A tyrosine on one of the target's helices sits in the middle of this binding site, with a glycine about a turn away and charged side chains around the edges. The target is a putative transcriptional regulator from Archaea, and the binder is an 86-residue minibinder.

Target: MKDLTAFQRDLLYAIASLDEPYGLGIKEELESYYDDDVNTGRVYQNLGKLVDSEYVEKAAIDKRTNSYTLTAKATTAMDDRQTWETKQVQRIDAGDTTPSAEAETHS

Starting design: SAVKKVLNKAKNDPNLSPEKVKEYKKEIKKALKKDFAEAGYKQAAEELDQAQDQDQDQDEGLSEVTKDMINDSMYHVERIYKAKQQ

That tyrosine, Y44, meets V65, D68, M69 and D72 on the binder's fourth helix, while the binder's N-terminal region and second helix lie against target N39, T40 and G41. All structures and outcomes here come from comparing computed models, and none is measured. Each mutant is compared with the working design, the best so far, and every swap is in the binder.

## Mutant 1: A39H

Q: Binder A39, in helix 2, only grazes target N39 and R42. How is predicted binding affected by A39H?

A: Very negatively. The mutant has no reliable bound structure. A ring may need more room than this spot offers.

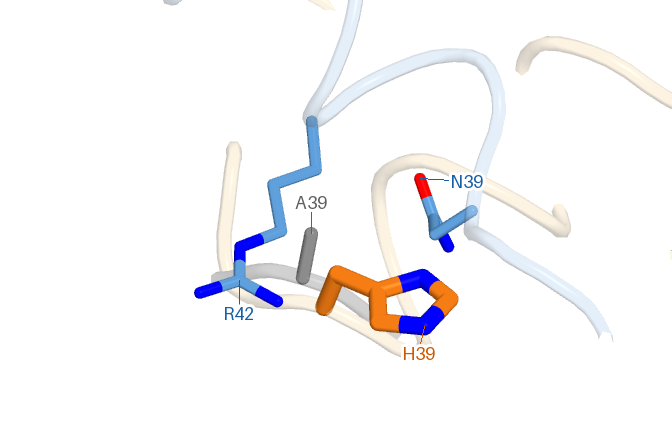
A39H laid onto the working design's pose near target N39 and R42, with the old side chain gray, the new one orange and target residues blue. Here and below, any dashes link polar atoms that lie close in one sampled model; some don't hold up in repeat predictions, and the text doesn't count them.

## Mutant 2: D35E

Q: Binder D35, in helix 2, rests against target N39 and shares a backbone hydrogen bond with it. Does D35E leave modelled binding intact?

A: No, it impairs it, and the binder's placement becomes uncertain. Both side chains are acidic, so glutamate's extra length is the likely problem.

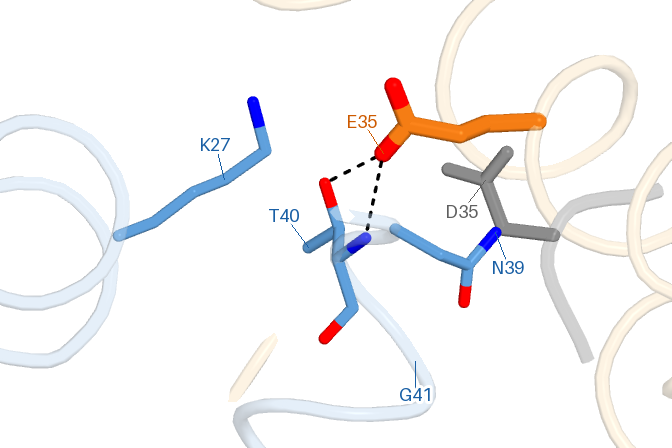
D35E with target K27, N39, T40 and G41.

## Mutant 3: N71Y

Q: Binder N71, in helix 4, just brushes target R64. Classify the predicted effect of N71Y on binding as increased, decreased or unchanged.

A: Decreased. Tyrosine can stack against arginine, but no dependable complex emerges here, and the cause remains unclear.

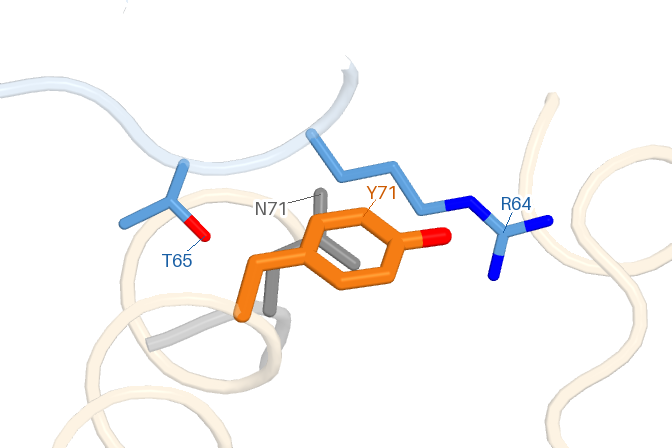
N71Y beside target R64 and T65.

## Mutant 4: V65M

Q: Binder V65, in helix 4, sits against target Y44 and Q45. Does V65M reduce the expected affinity?

A: Yes, it seems to decrease. The new contacts are uncertain, but a compact valine may fit here better than a long, flexible methionine.

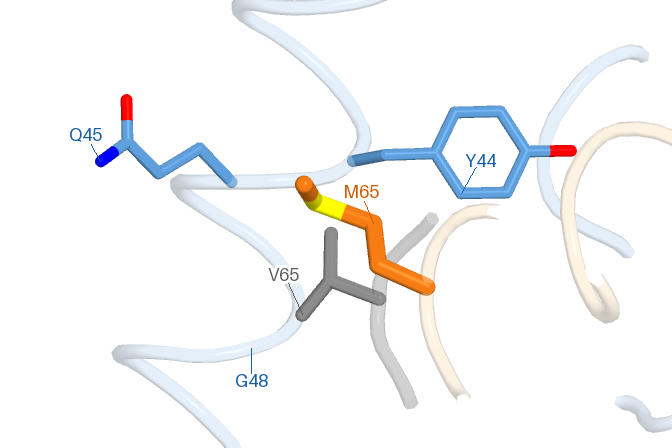
V65M with target Y44, Q45 and G48.

## Mutant 5: Y41G

Q: Binder Y41, in a loop, touches target G41, R42 and Q45 and hydrogen-bonds to N46. How does Y41G affect computed binding?

A: Negatively. The model cannot place the binder with confidence. Glycine removes the whole side chain and may also loosen the loop.

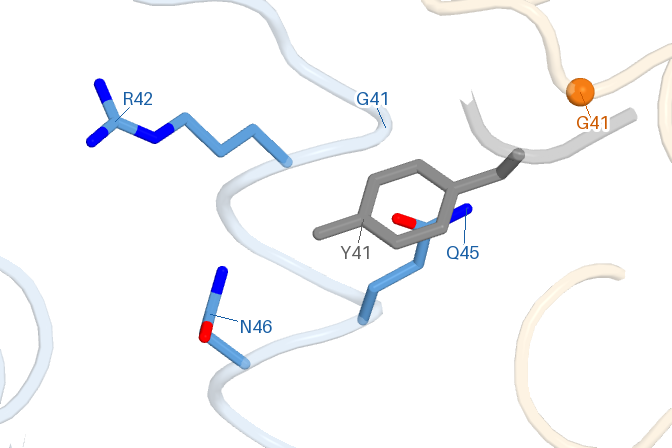
Y41G with target G41, R42, Q45 and N46.

## Mutant 6: A39R

Q: A39R puts a long, positive side chain where alanine skims target N39 and R42. Does it leave predicted binding intact?

A: No, it impairs it severely, leaving no trustworthy arrangement. Crowding would explain both this and the histidine result, and repulsion from target R42 may add to it.

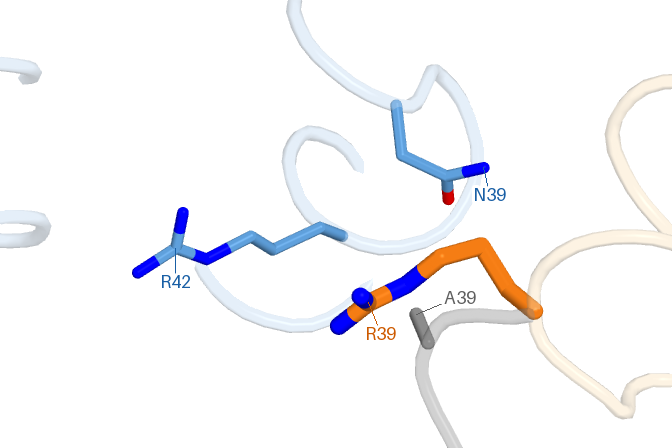
A39R near target N39 and R42.

## Mutant 7: M69Y

Q: Binder M69, in helix 4, lies across target T40, G41 and Y44. With M69Y, is modelled binding increased, decreased or unchanged?

A: Greatly decreased. No clear binding mode results. A rigid, bulky ring probably cannot be accommodated so close to the target helix.

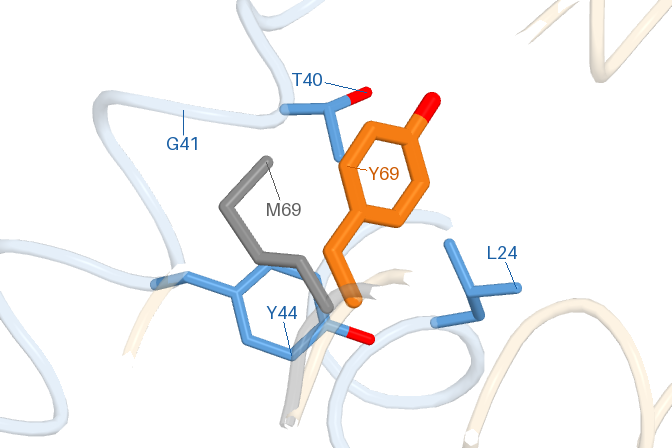
M69Y with target L24, T40, G41 and Y44.

## Mutant 8: A39N

Q: A39N replaces the alanine lightly touching target N39 and R42 with a modest, neutral amide. Does it reduce predicted affinity?

A: Yes, affinity seems to fall sharply, and the docking is unreliable. Three larger residues of differing chemistry all fare badly here, which suggests a size limit.

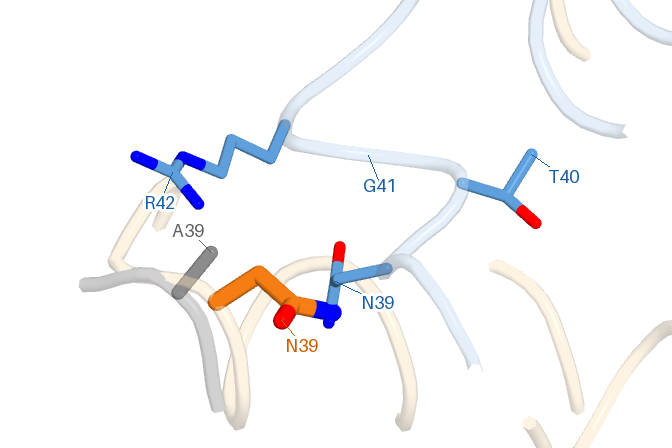
A39N laid onto the working design's pose, with target N39, T40, G41 and R42.

## Mutant 9: H76R

Q: Binder H76, in helix 4, leans on target Y22 and L24. How is expected binding affected by H76R?

A: Negatively. The complex is too uncertain to show new contacts. Arginine's length or positive charge may be unwelcome beside this patch.

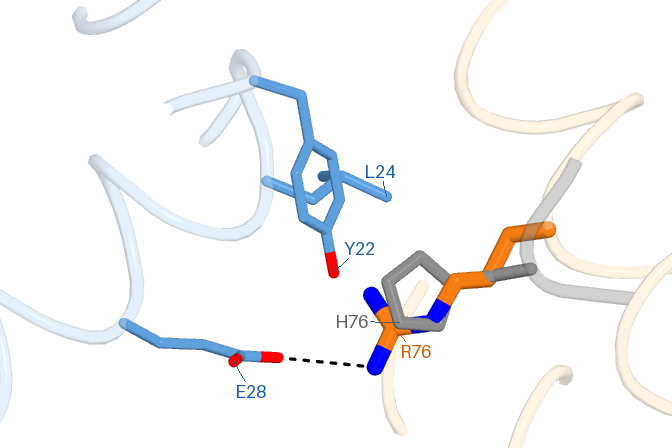
H76R with target Y22, L24 and E28.

## Mutant 10: D68H

Q: Binder D68, in helix 4, touches target Y44 and K58, forms a salt bridge with K58 and hydrogen-bonds to N66. Does computed binding survive D68H intact?

A: No, it is badly impaired, with no convincing bound structure. Histidine lacks the negative charge for that salt bridge and probably disturbs the neighbouring contacts too.

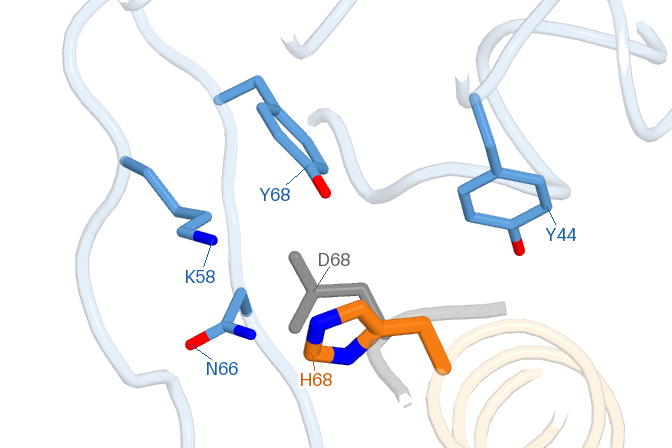
D68H among target Y44, K58, N66 and Y68.

## Mutant 11: H76E

Q: H76E puts an acid in place of the histidine against target Y22 and L24. Classify predicted binding as increased, decreased or unchanged.

A: Increased, and H76E joins the working design. E76 hydrogen-bonds to target Y22, and binder D72 now also touches that ring. A carboxylate is a good acceptor for a tyrosine hydroxyl, which may explain why glutamate helps where arginine does not.

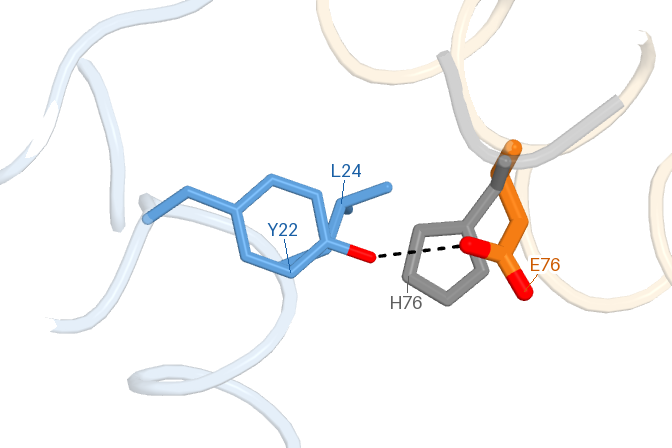
H76E beside target Y22 and L24.

## Mutant 12: M69A

Q: M69A trims the methionine spanning target T40, G41 and Y44 to a methyl group. Does it reduce modelled affinity?

A: No, affinity seems to increase greatly, and the working design now carries H76E+M69A. A69 touches only target Y44. Binder S1 gains contact with target N39 and binder Y75 with target Y22, while binder Y41 loses target G41. Given the tyrosine result, less bulk here probably lets the surrounding surfaces settle together.

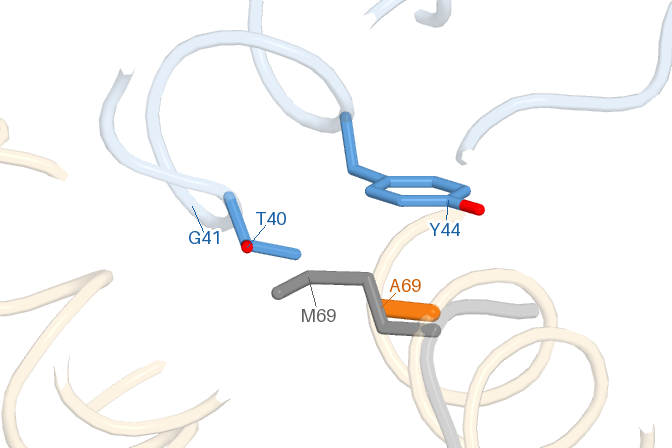
M69A with target T40, G41 and Y44.

## Mutant 13: F36S

Q: Binder F36, in helix 2, now covers target G41 and Y44. What does F36S do to predicted binding?

A: It weakens it greatly. Serine makes no lasting target contact, and binder S1 loses its hold on target N39. Glycine leaves the target's helix backbone exposed, and the phenyl ring likely supplies a cover that serine cannot.

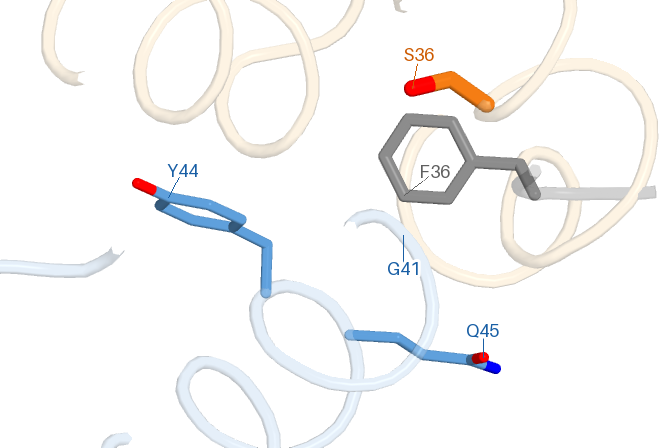
F36S with target G41, Y44 and Q45.

## Mutant 14: Y41F

Q: In the working design, binder Y41 rests on target Q45. Does Y41F leave expected binding intact?

A: Yes, essentially untouched, and the swap is not kept. F41 contacts target R42 and Q45, so the hydroxyl appears dispensable in this design.

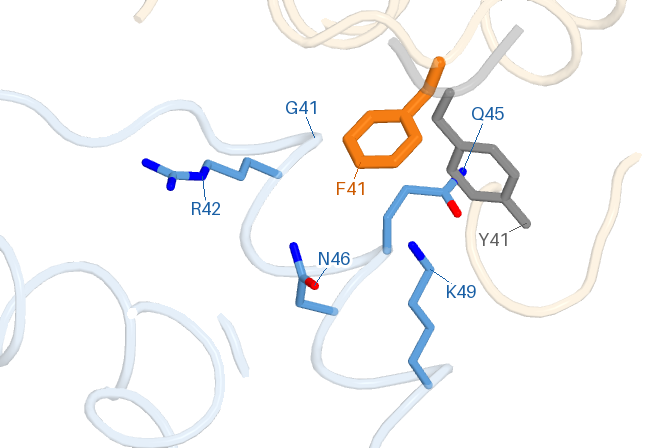
Y41F with target G41, R42, Q45, N46 and K49.

## Mutant 15: E78Y

Q: Binder E78, in helix 4, forms a salt bridge with target R64. Is computed binding increased, decreased or unchanged by E78Y?

A: About unchanged, so E78 stays. Binder Y78 and Y75 both lie against target R64, while binder S1 loses contact with target N39. Aromatic packing on the arginine may roughly repay what is lost.

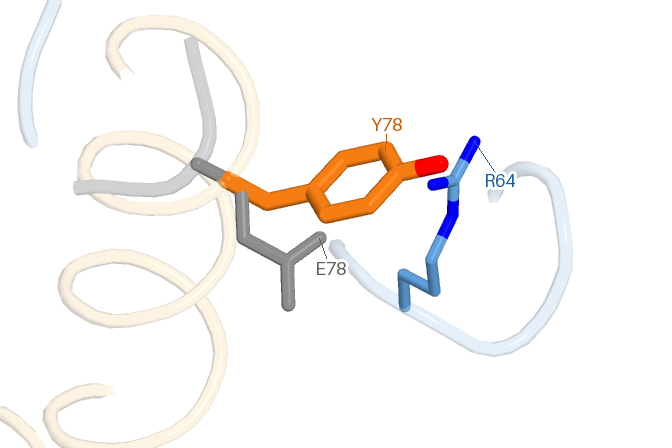
E78Y beside target R64.

## Mutant 16: Y41D

Q: Y41D exchanges the loop ring touching target Q45 for a short acid. Does it reduce predicted affinity?

A: No, affinity seems steady, and the working design keeps Y41. D41 still meets target Q45, and binder L32 gains contact with target T40. A ring seems unnecessary here. The loss with glycine may reflect loop flexibility, though that swap is tested only in the starting design.

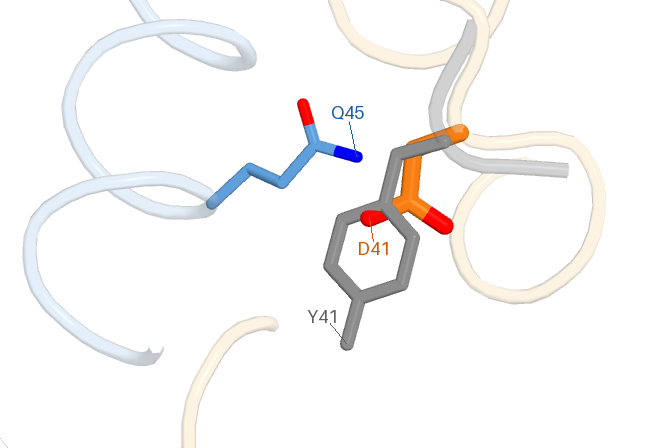
Y41D beside target Q45.

## What this target wants

The best design overall is H76E+M69A, with a confidently modelled interface and far better predicted binding than the start.

Final design: SAVKKVLNKAKNDPNLSPEKVKEYKKEIKKALKKDFAEAGYKQAAEELDQAQDQDQDQDEGLSEVTKDAINDSMYEVERIYKAKQQ

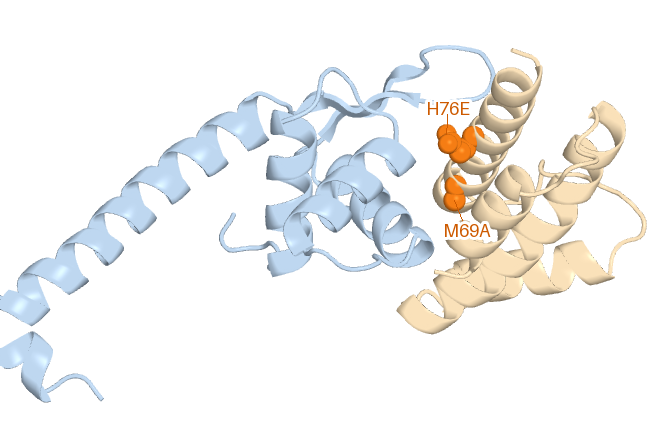
The whole final complex, with the target pale blue, the binder pale orange and the side chains from H76E+M69A as orange spheres.

The predictions favor a close fit around target G41 and Y44, built from a large hydrophobic ring at binder position 36, a compact valine at 65 and a small alanine at 69. They also favor keeping alanine at 39, next to target R42.

Around this core, they favor well-placed acids. Binder D68 pairs with target K58 and N66, E76 hydrogen-bonds to target Y22, and the short D35 suits target N39. Binder D72 hydrogen-bonds to target Y44 and the G23 backbone, though no swap tests its importance. Binder positions 41 and 78 are more forgiving: tyrosine, phenylalanine or aspartate serves at 41, and glutamate or tyrosine at 78.

In the binder, the predictions argue most strongly against adding bulk at 39 or 69, shrinking F36 to serine and replacing D68 with histidine. They also disfavor glutamate at 35, glycine at 41, methionine at 65, tyrosine at 71 and arginine at 76.